The target is a bacterial toxin of the RelE/ParE family, part of a type II toxin-antitoxin system. Its binding site combines an arginine-rich helix, a largely hydrophobic patch of strands and nearby loops.

Target sequence: MMRVLWSRRAQRDVRRILEFLRDRNPLAAVAVAESLVAAGNALARMPMRYPERGDGYREMVVSRYHYIVRYELLADPDDKKRLAVGILSVWHPAQDRL

Starting binder, a nanobody (VHH): QVQLVESGGGLVQAGGSLRLSCAASRRLESFEAVAWFRQAPGKEREFVAKIDIDDGSTTYGDSVKGRFTISRDNAEYLVYLQMDSLKPEDTAVYYCAARSAYNTYPDPNVLDYWGQGTQVTVSS

Co-folded model of the target and the binder:
């Protein structure tokens, strides 16, 4: 299983999503944020199963909520012989279009 | 595995301009910040400019404020330093440096990656 690293940007994205939703429905907000963190951490297994986009990153759709998790594969900073998953950002296509 | 390569240095007369480039081996979103430093012979390394990759905000050292501009091209994995109104005091080796987006060290001024540097020489 690969190590999963969350960028400062991705951590802020999840926090902003939680804060946005918490103003509307606090119980749903927590459930969504936990699901996004769990989905991102699940990339420790078979991270190449999601499509590669240009520029060397990949996208996973969190299908229940339609969030997109952008991530990359990089050398593990603690063990250069191994790969790690780097979570770059989390966003929602409908919210960004509007 | 991350590489930063500076280019664009050279010899220029005082009052002139140069544009330095820093080419990264990974997309800029893999970094929290990219910065320029410089070191003149016999002096300590000096902060020049920084750009935060997430929000695009910029910070400049007092000696270059108003004369230098840091910018980026995300599509080409480039960070630029536009240097205008150059003075002989700007003569130095200029280094590109970056902080990993995944760095957890408490000190935000700790940079993870450094380039080899490019020489800028400003003649009077």
């Amino acid at each position: 299983m690969m190590r999963v690293l969350w960028s400062r940007r991705a951590q802020r994205d999840v926090r902003r999503i939680l804060e946005f939703l918490r103003d509307r429905n606090p119980l749903a907000a927590v459930a969504v944020a936990e699901s996004l963190v769990a989905a991102g951490n699940a990339l420790a297994r078979m991270p190449m199963r999601y499509p590669e986009r240009g520029d060397g990153y990949r996208e996973m759709v969190v299908s229940r909520y339609h969030y997109i998790v952008r991530y990359e594969l990089l050398a593990d900073p603690d063990d250069k012989k191994r790969l790690a998953v780097g979570i770059l950002s989390v966003w929602h296509p409908a919210q960004d279009r509007l | 595995q991350v590489q930063l390569v500076e280019s664009g240095g050279g010899l220029v007369q005082a009052g002139g301009s140069l544009r330095l480039s820093c080419a990264a081996s990974r997309r800029l979103e893999s970094f929290e910040a990219v910065a320029w430093f410089r070191q003149a012979p016999g002096k300590e390394r000096e902060f020049v400019a920084k750009i935060d990759i997430d929000d695009g905000s910029t910070t400049y050292g007092d000696s270059v404020k108003g004369r230098f501009t840091i910018s980026r091209d995300n599509a080409e994995y480039l960070v630029y330093l536009q240097m205008d109104s150059l003075k002989p005091e700007d003569t130095a080796v200029y280094y590109c440096a970056a902080r990993s987006a995944y760095n957890t060290y408490p000190d935000p001024n700790v940079l993870d990656y450094w380039g080899q540097g490019t020489q800028v020489t400003v003649s009077s």

Numbering runs sequentially along each chain rather than by an antibody scheme. Every structure and binding effect described here is a computational prediction, not a measurement.

At the start, the binder's E32 and D54 form salt bridges to the target's helix, its Y102 lies on the strands, and its R27 and Y77 reach the loop around target D55.

## Positions 101 and 103

Problem: What happens when the binder's CDR3 takes A to S at position 101 and N to S at position 103?

Solution: Predicted binding is weaker than for the starting design. S101 keeps alanine's backbone hydrogen bond to target R8, and position 103, previously without a steady partner, grazes that arginine. Hydrogen bonds even appear elsewhere, so the contacts do not explain the loss.

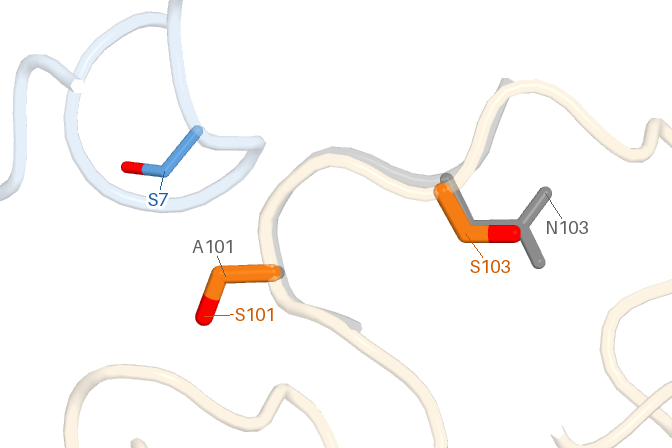
A to S at position 101 and N to S at position 103 near target S7, with old side chains gray, new ones orange and target residues blue. Only one of the repeated predictions is pictured each time, with dashes for its possible hydrogen bonds; only those that persist from model to model count as bonds in the text.

## Position 101

Problem: How does A to S at position 101 fare alone?

Solution: The mutation is computed to be unfavorable. Alanine bonds through its backbone to target R8, whereas the serine mutant cannot be placed reliably, leaving the cause unclear.

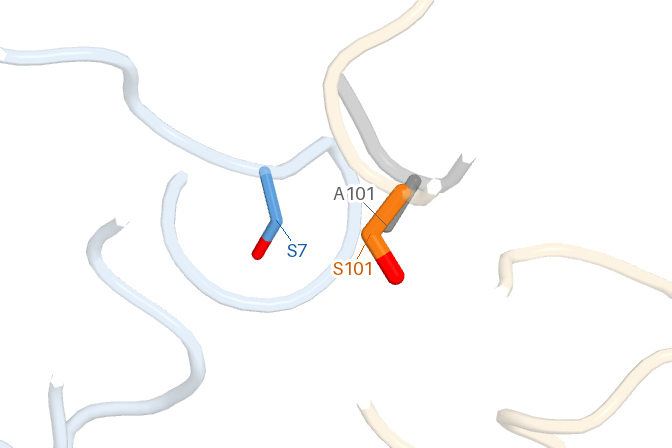
A to S at position 101, with target S7.

## Positions 27 and 30

Problem: What follows from R to L at position 27 and S to D at position 30, both in CDR1?

Solution: This mutant is expected to be a weaker binder. In the running best, R27 forms a salt bridge with target D55, and S30 hydrogen-bonds to target E72. The new arrangement is uncertain, but leucine cannot supply the bridge, and aspartate may repel E72.

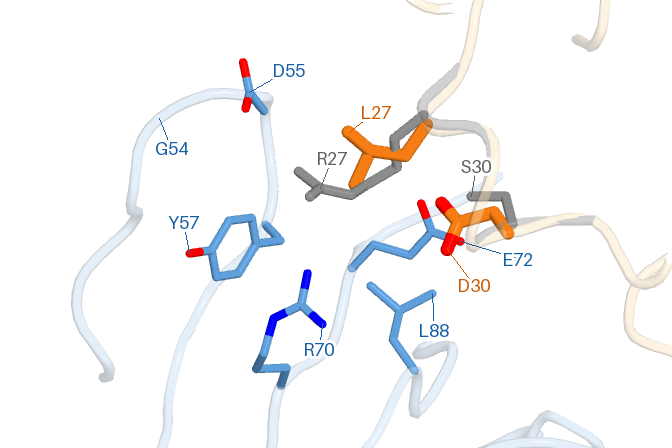
R to L at position 27 and S to D at position 30, overlaid on the earlier design's pose near target D55, Y57 and E72.

## Positions 27 and 30 again

Problem: What about R to I at position 27 with S to W at position 30?

Solution: Predicted binding is far weaker, and no dependable pose emerges. Isoleucine gives up the charge that pairs with target D55, and tryptophan may be too large for serine's place beside target E72. Their effects cannot be separated.

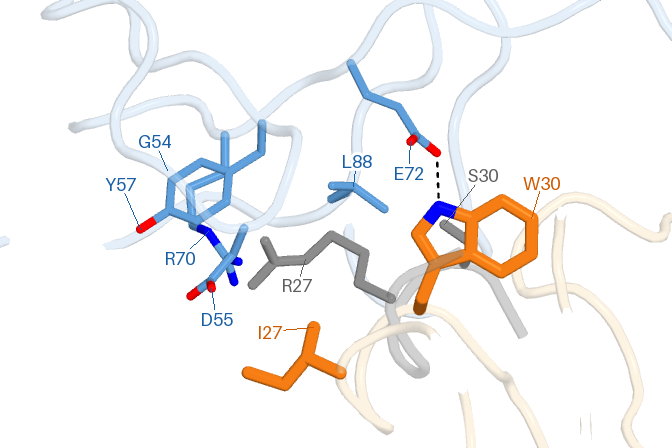
R to I at position 27 and S to W at position 30, with target D55, Y57 and E72.

## Positions 26 and 102

Problem: How does the binder respond to R to H at position 26 in CDR1 and Y to T at position 102 in CDR3?

Solution: The pair is computed to be strongly unfavorable. R26 ordinarily rests on target L74, while Y102 covers target L5, W6, S7, L74 and G86 and hydrogen-bonds to E72. The mutant's placement is unresolved, but threonine is probably too short to span that patch.

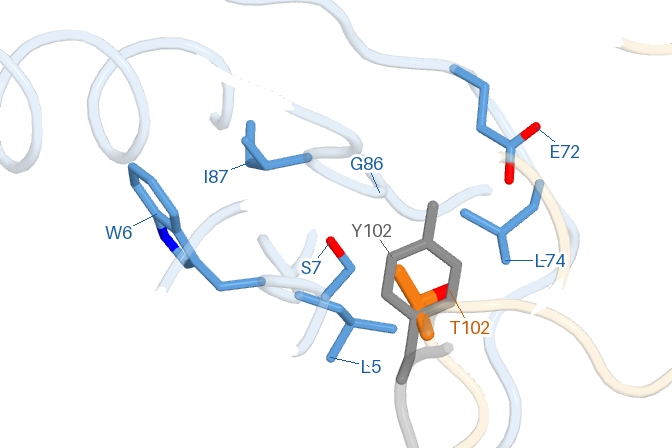
Y to T at position 102, with target L5, W6, E72 and L74.

## Positions 29 and 102

Problem: What comes of E to V at position 29 in CDR1 with Y to H at position 102?

Solution: A weaker binder is expected. E29 only brushes target L88, whereas Y102 fits closely against the strands. Histidine keeps a ring but is smaller and more polar, so it may fit less well, though no trustworthy structure confirms this.

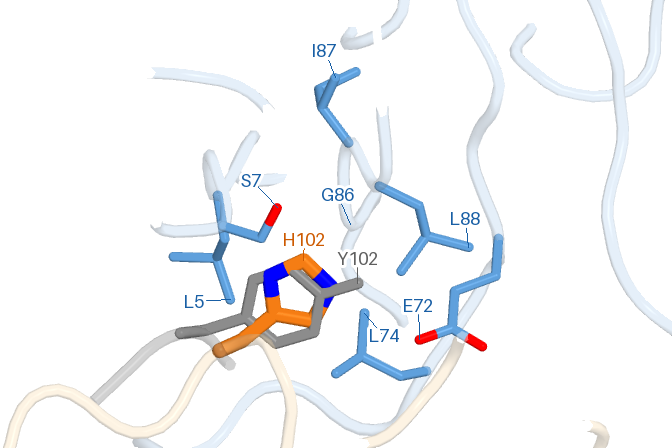
Y to H at position 102, with target L5, E72 and L74.

## Position 99

Problem: What does R to E at position 99, in CDR3, do?

Solution: Predicted binding is stronger, and this mutant becomes the running best. The arginine has no stable partner, but glutamate forms a salt bridge with target R8. Binder E32 also gains one with target R12. Reversing the charge plausibly suits the positive helix.

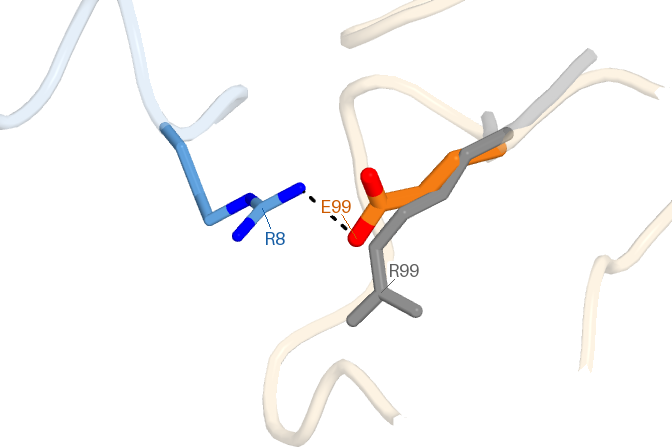
R to E at position 99, with target R8.

## Positions 30 and 100

Problem: With E99 in place, what is the effect of S to L at position 30 and S to A at position 100 in CDR3?

Solution: Together they are computed to be unfavorable. Position 100 goes from a glancing contact with target R8 to a backbone hydrogen bond, but leucine loses serine's hydrogen bond to target E72. A nonpolar group beside that carboxylate may outweigh the gain.

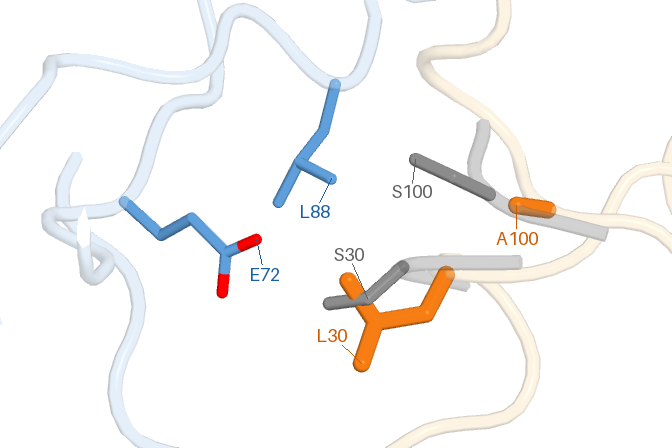
S to L at position 30 and S to A at position 100, with target E72 and L88.

## Position 101 alongside E99

Problem: How does A to S at position 101 behave in the new running best?

Solution: Predicted binding weakens. Serine retains the backbone bond to target R8 and adds packing against target S7, so the contacts offer no clear reason.

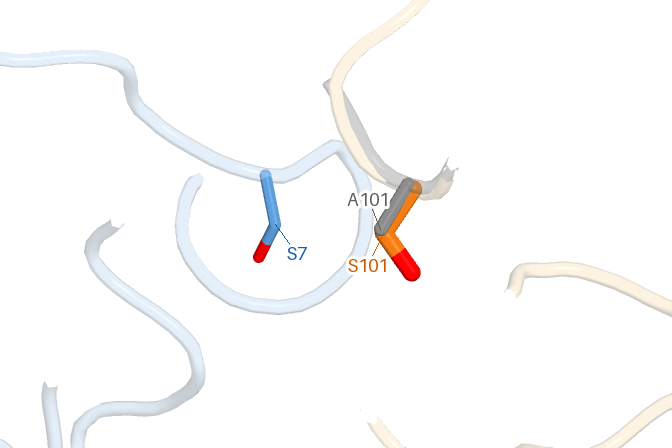
A to S at position 101, beside target S7.

## Positions 26 and 103

Problem: What results from R to W at position 26 and N to E at position 103?

Solution: The mutant is expected to bind more weakly. Tryptophan rests on target L74 as arginine does, and position 103 trades a faint contact with target R8 for one with Q11. Binder Y102 loses its packing against target W6, which may contribute.

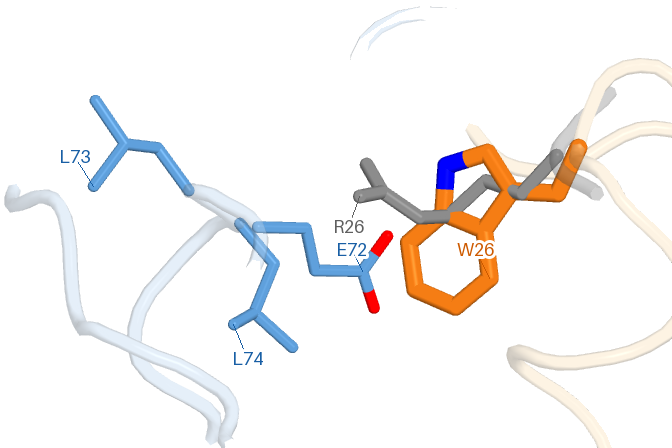
R to W at position 26, with target E72, L73 and L74.

## Position 111

Problem: What is the effect of L to F at position 111, in CDR3?

Solution: Predicted binding is about the same. Neither side chain makes lasting contact with the target, which probably explains the indifference. The running best keeps leucine.

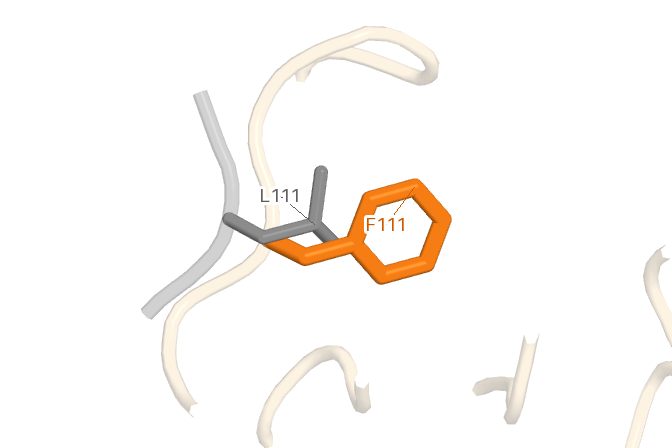
L to F at position 111, with no target residue close enough to draw.

## Position 103

Problem: How does N to D at position 103 fare?

Solution: It is computed to be unfavorable. Asparagine merely skims target R8, while aspartate packs against it and forms a salt bridge. These contacts do not account for the result, and they show that an added charge pair need not help.

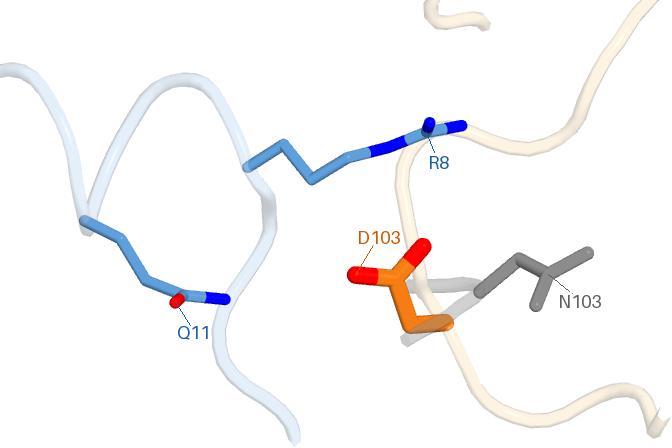
N to D at position 103, with target R8 and Q11.

## Positions 99 and 102

Problem: What happens with E to N at position 99 and Y to A at position 102?

Solution: Predicted binding is weaker. Asparagine loses the salt bridge to target R8, and alanine keeps only target L5 and G86 among tyrosine's partners. The binder shifts, and its A101 loses the backbone bond to R8. New contacts, including a bridge from binder D52 to R8, apparently fail to compensate.

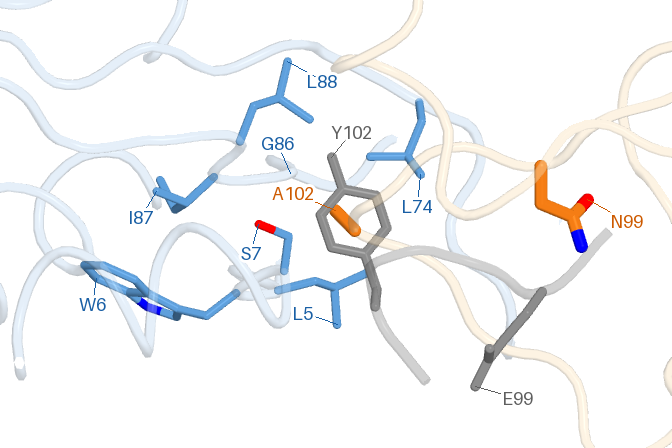
Y to A at position 102 and E to N at position 99, with target L5, L74 and G86.

## Positions 102 and 103

Problem: What do Y to M at position 102 and N to K at position 103 bring?

Solution: A much weaker binder is expected, and its orientation is uncertain. Methionine lacks the ring that covers the strands and the hydroxyl suited to target E72. Lysine may also be repelled by target R8, which asparagine lightly touches.

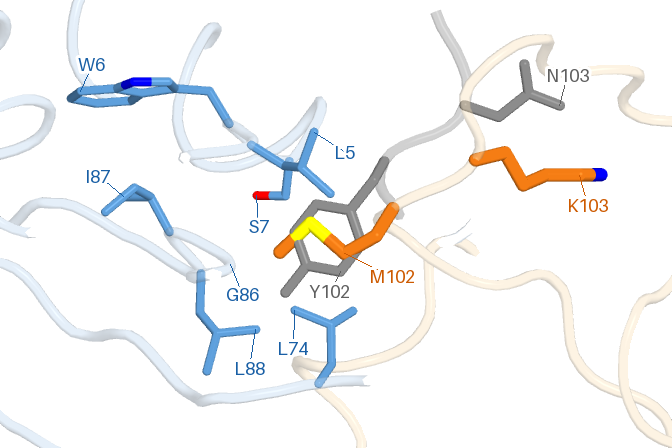
Y to M at position 102 and N to K at position 103, with target L5, W6 and L74.

## Positions 30 and 102

Problem: How do S to E at position 30 and Y to Q at position 102 perform?

Solution: The combination is computed to be highly unfavorable. Both original residues hydrogen-bond to target E72, and their replacements cannot be located with confidence. Glutamate may repel E72, while flexible, polar glutamine probably covers the hydrophobic patch poorly.

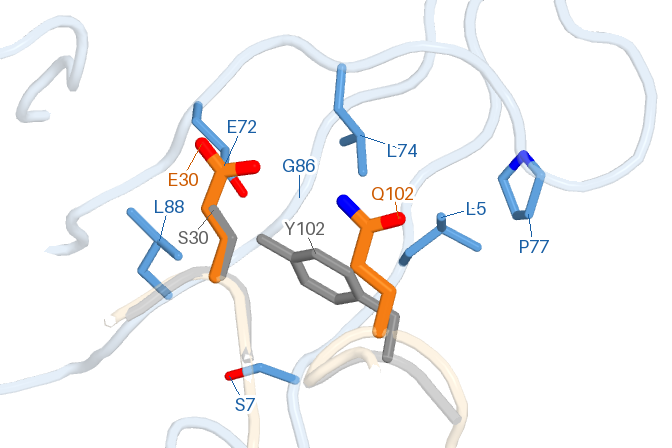
Y to Q at position 102 and S to E at position 30, overlaid on the earlier design's pose near target L5, E72 and L74.

## Positions 100 and 101

Problem: What follows from S to D at position 100 with A to S at position 101?

Solution: Predicted binding is stronger, and both mutations join the running best. Position 100 turns a marginal contact with target R8 into a backbone hydrogen bond. S101 keeps the existing bond to the R8 backbone and adds another. Binder R27 gains packing on target L88, although binder S30 and E32 lose their hydrogen bond to E72 and salt bridge to R8, respectively.

Since S101 alone is computed to be unfavorable, D100 seems to make the difference, perhaps through negative charge near the helix. Its effect without S101 is untested.

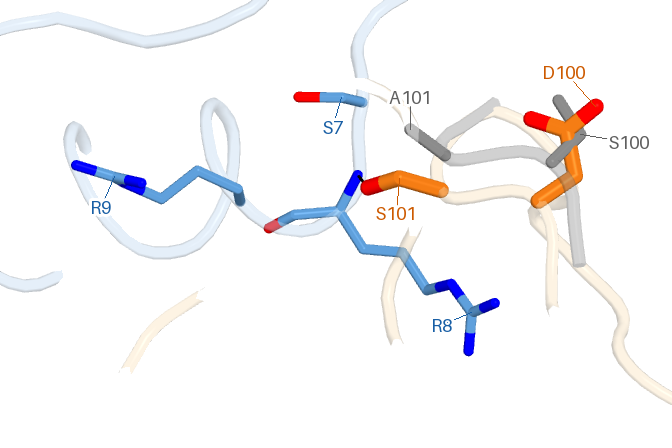
A to S at position 101 and S to D at position 100, with target S7, R8 and R9.

## Positions 27 and 101

Problem: What comes of R to I at position 27 with S to G at position 101?

Solution: The mutant is expected to be a stronger binder and becomes the running best. Isoleucine keeps arginine's packing on target Y57 and L88, giving up a hydrogen bond to the D55 backbone and a salt bridge that by now involves E72. Glycine drops serine's extra bond but preserves the backbone pairing with target R8. Binder E32 and Y77 gain hydrogen bonds to the backbones of target R9 and D55, respectively. The loops may settle more comfortably, but neither mutation can be credited alone.

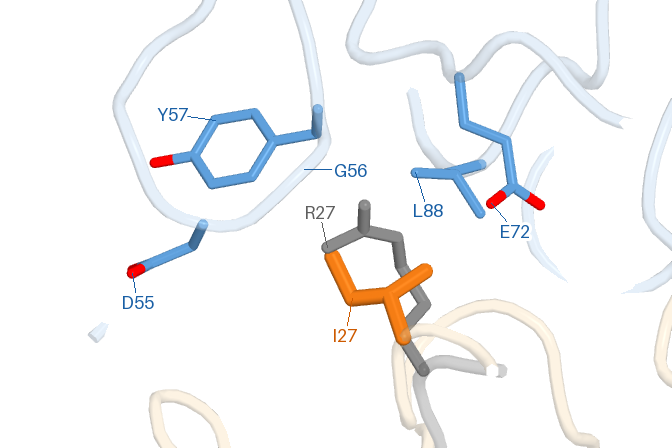
R to I at position 27, with target D55, Y57, E72 and L88.

## The overall best

The best design carries R to I at position 27, R to E at position 99, S to D at position 100 and A to G at position 101. Its predicted binding is far stronger than the starting design's, and its interface is modelled with confidence.

Final sequence: QVQLVESGGGLVQAGGSLRLSCAASRILESFEAVAWFRQAPGKEREFVAKIDIDDGSTTYGDSVKGRFTISRDNAEYLVYLQMDSLKPEDTAVYYCAAEDGYNTYPDPNVLDYWGQGTQVTVSS

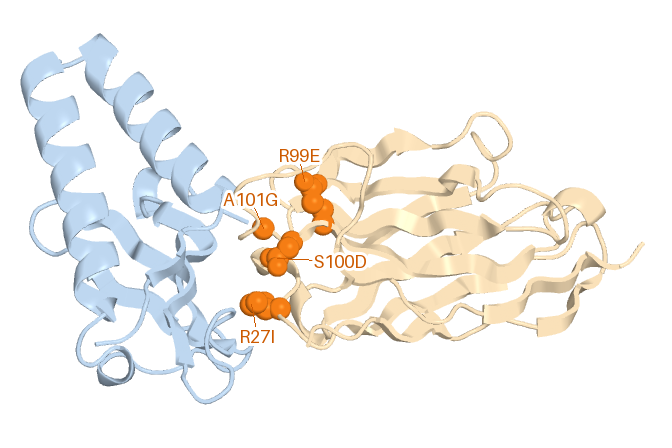
The whole final complex, with the target pale blue, the binder pale orange and side chains that differ from the start as orange spheres.

## What this target wants

The predictions favor acidic side chains facing the target's helix: binder E99 pairs with R8, E32 with R12, and D54 with R9, R12 and R16. They also favor a CDR3 backbone that hydrogen-bonds to target R8, best achieved here with aspartate at position 100 and glycine at 101.

On the strands, they favor tyrosine at binder position 102, with a ring for the hydrophobic patch and a hydroxyl for target E72. Every mutant lacking it has weaker predicted binding, though each carries a second mutation. Position 27 can be hydrophobic against target Y57 and L88, at least alongside the final CDR3, while framework Y77 holds target D55.

The predictions argue against bulky or acidic residues at binder position 30, although these appear only in paired mutations. They also disfavor arginine at 99, serine at 101 without D100, and replacing N103, even when that adds a salt bridge.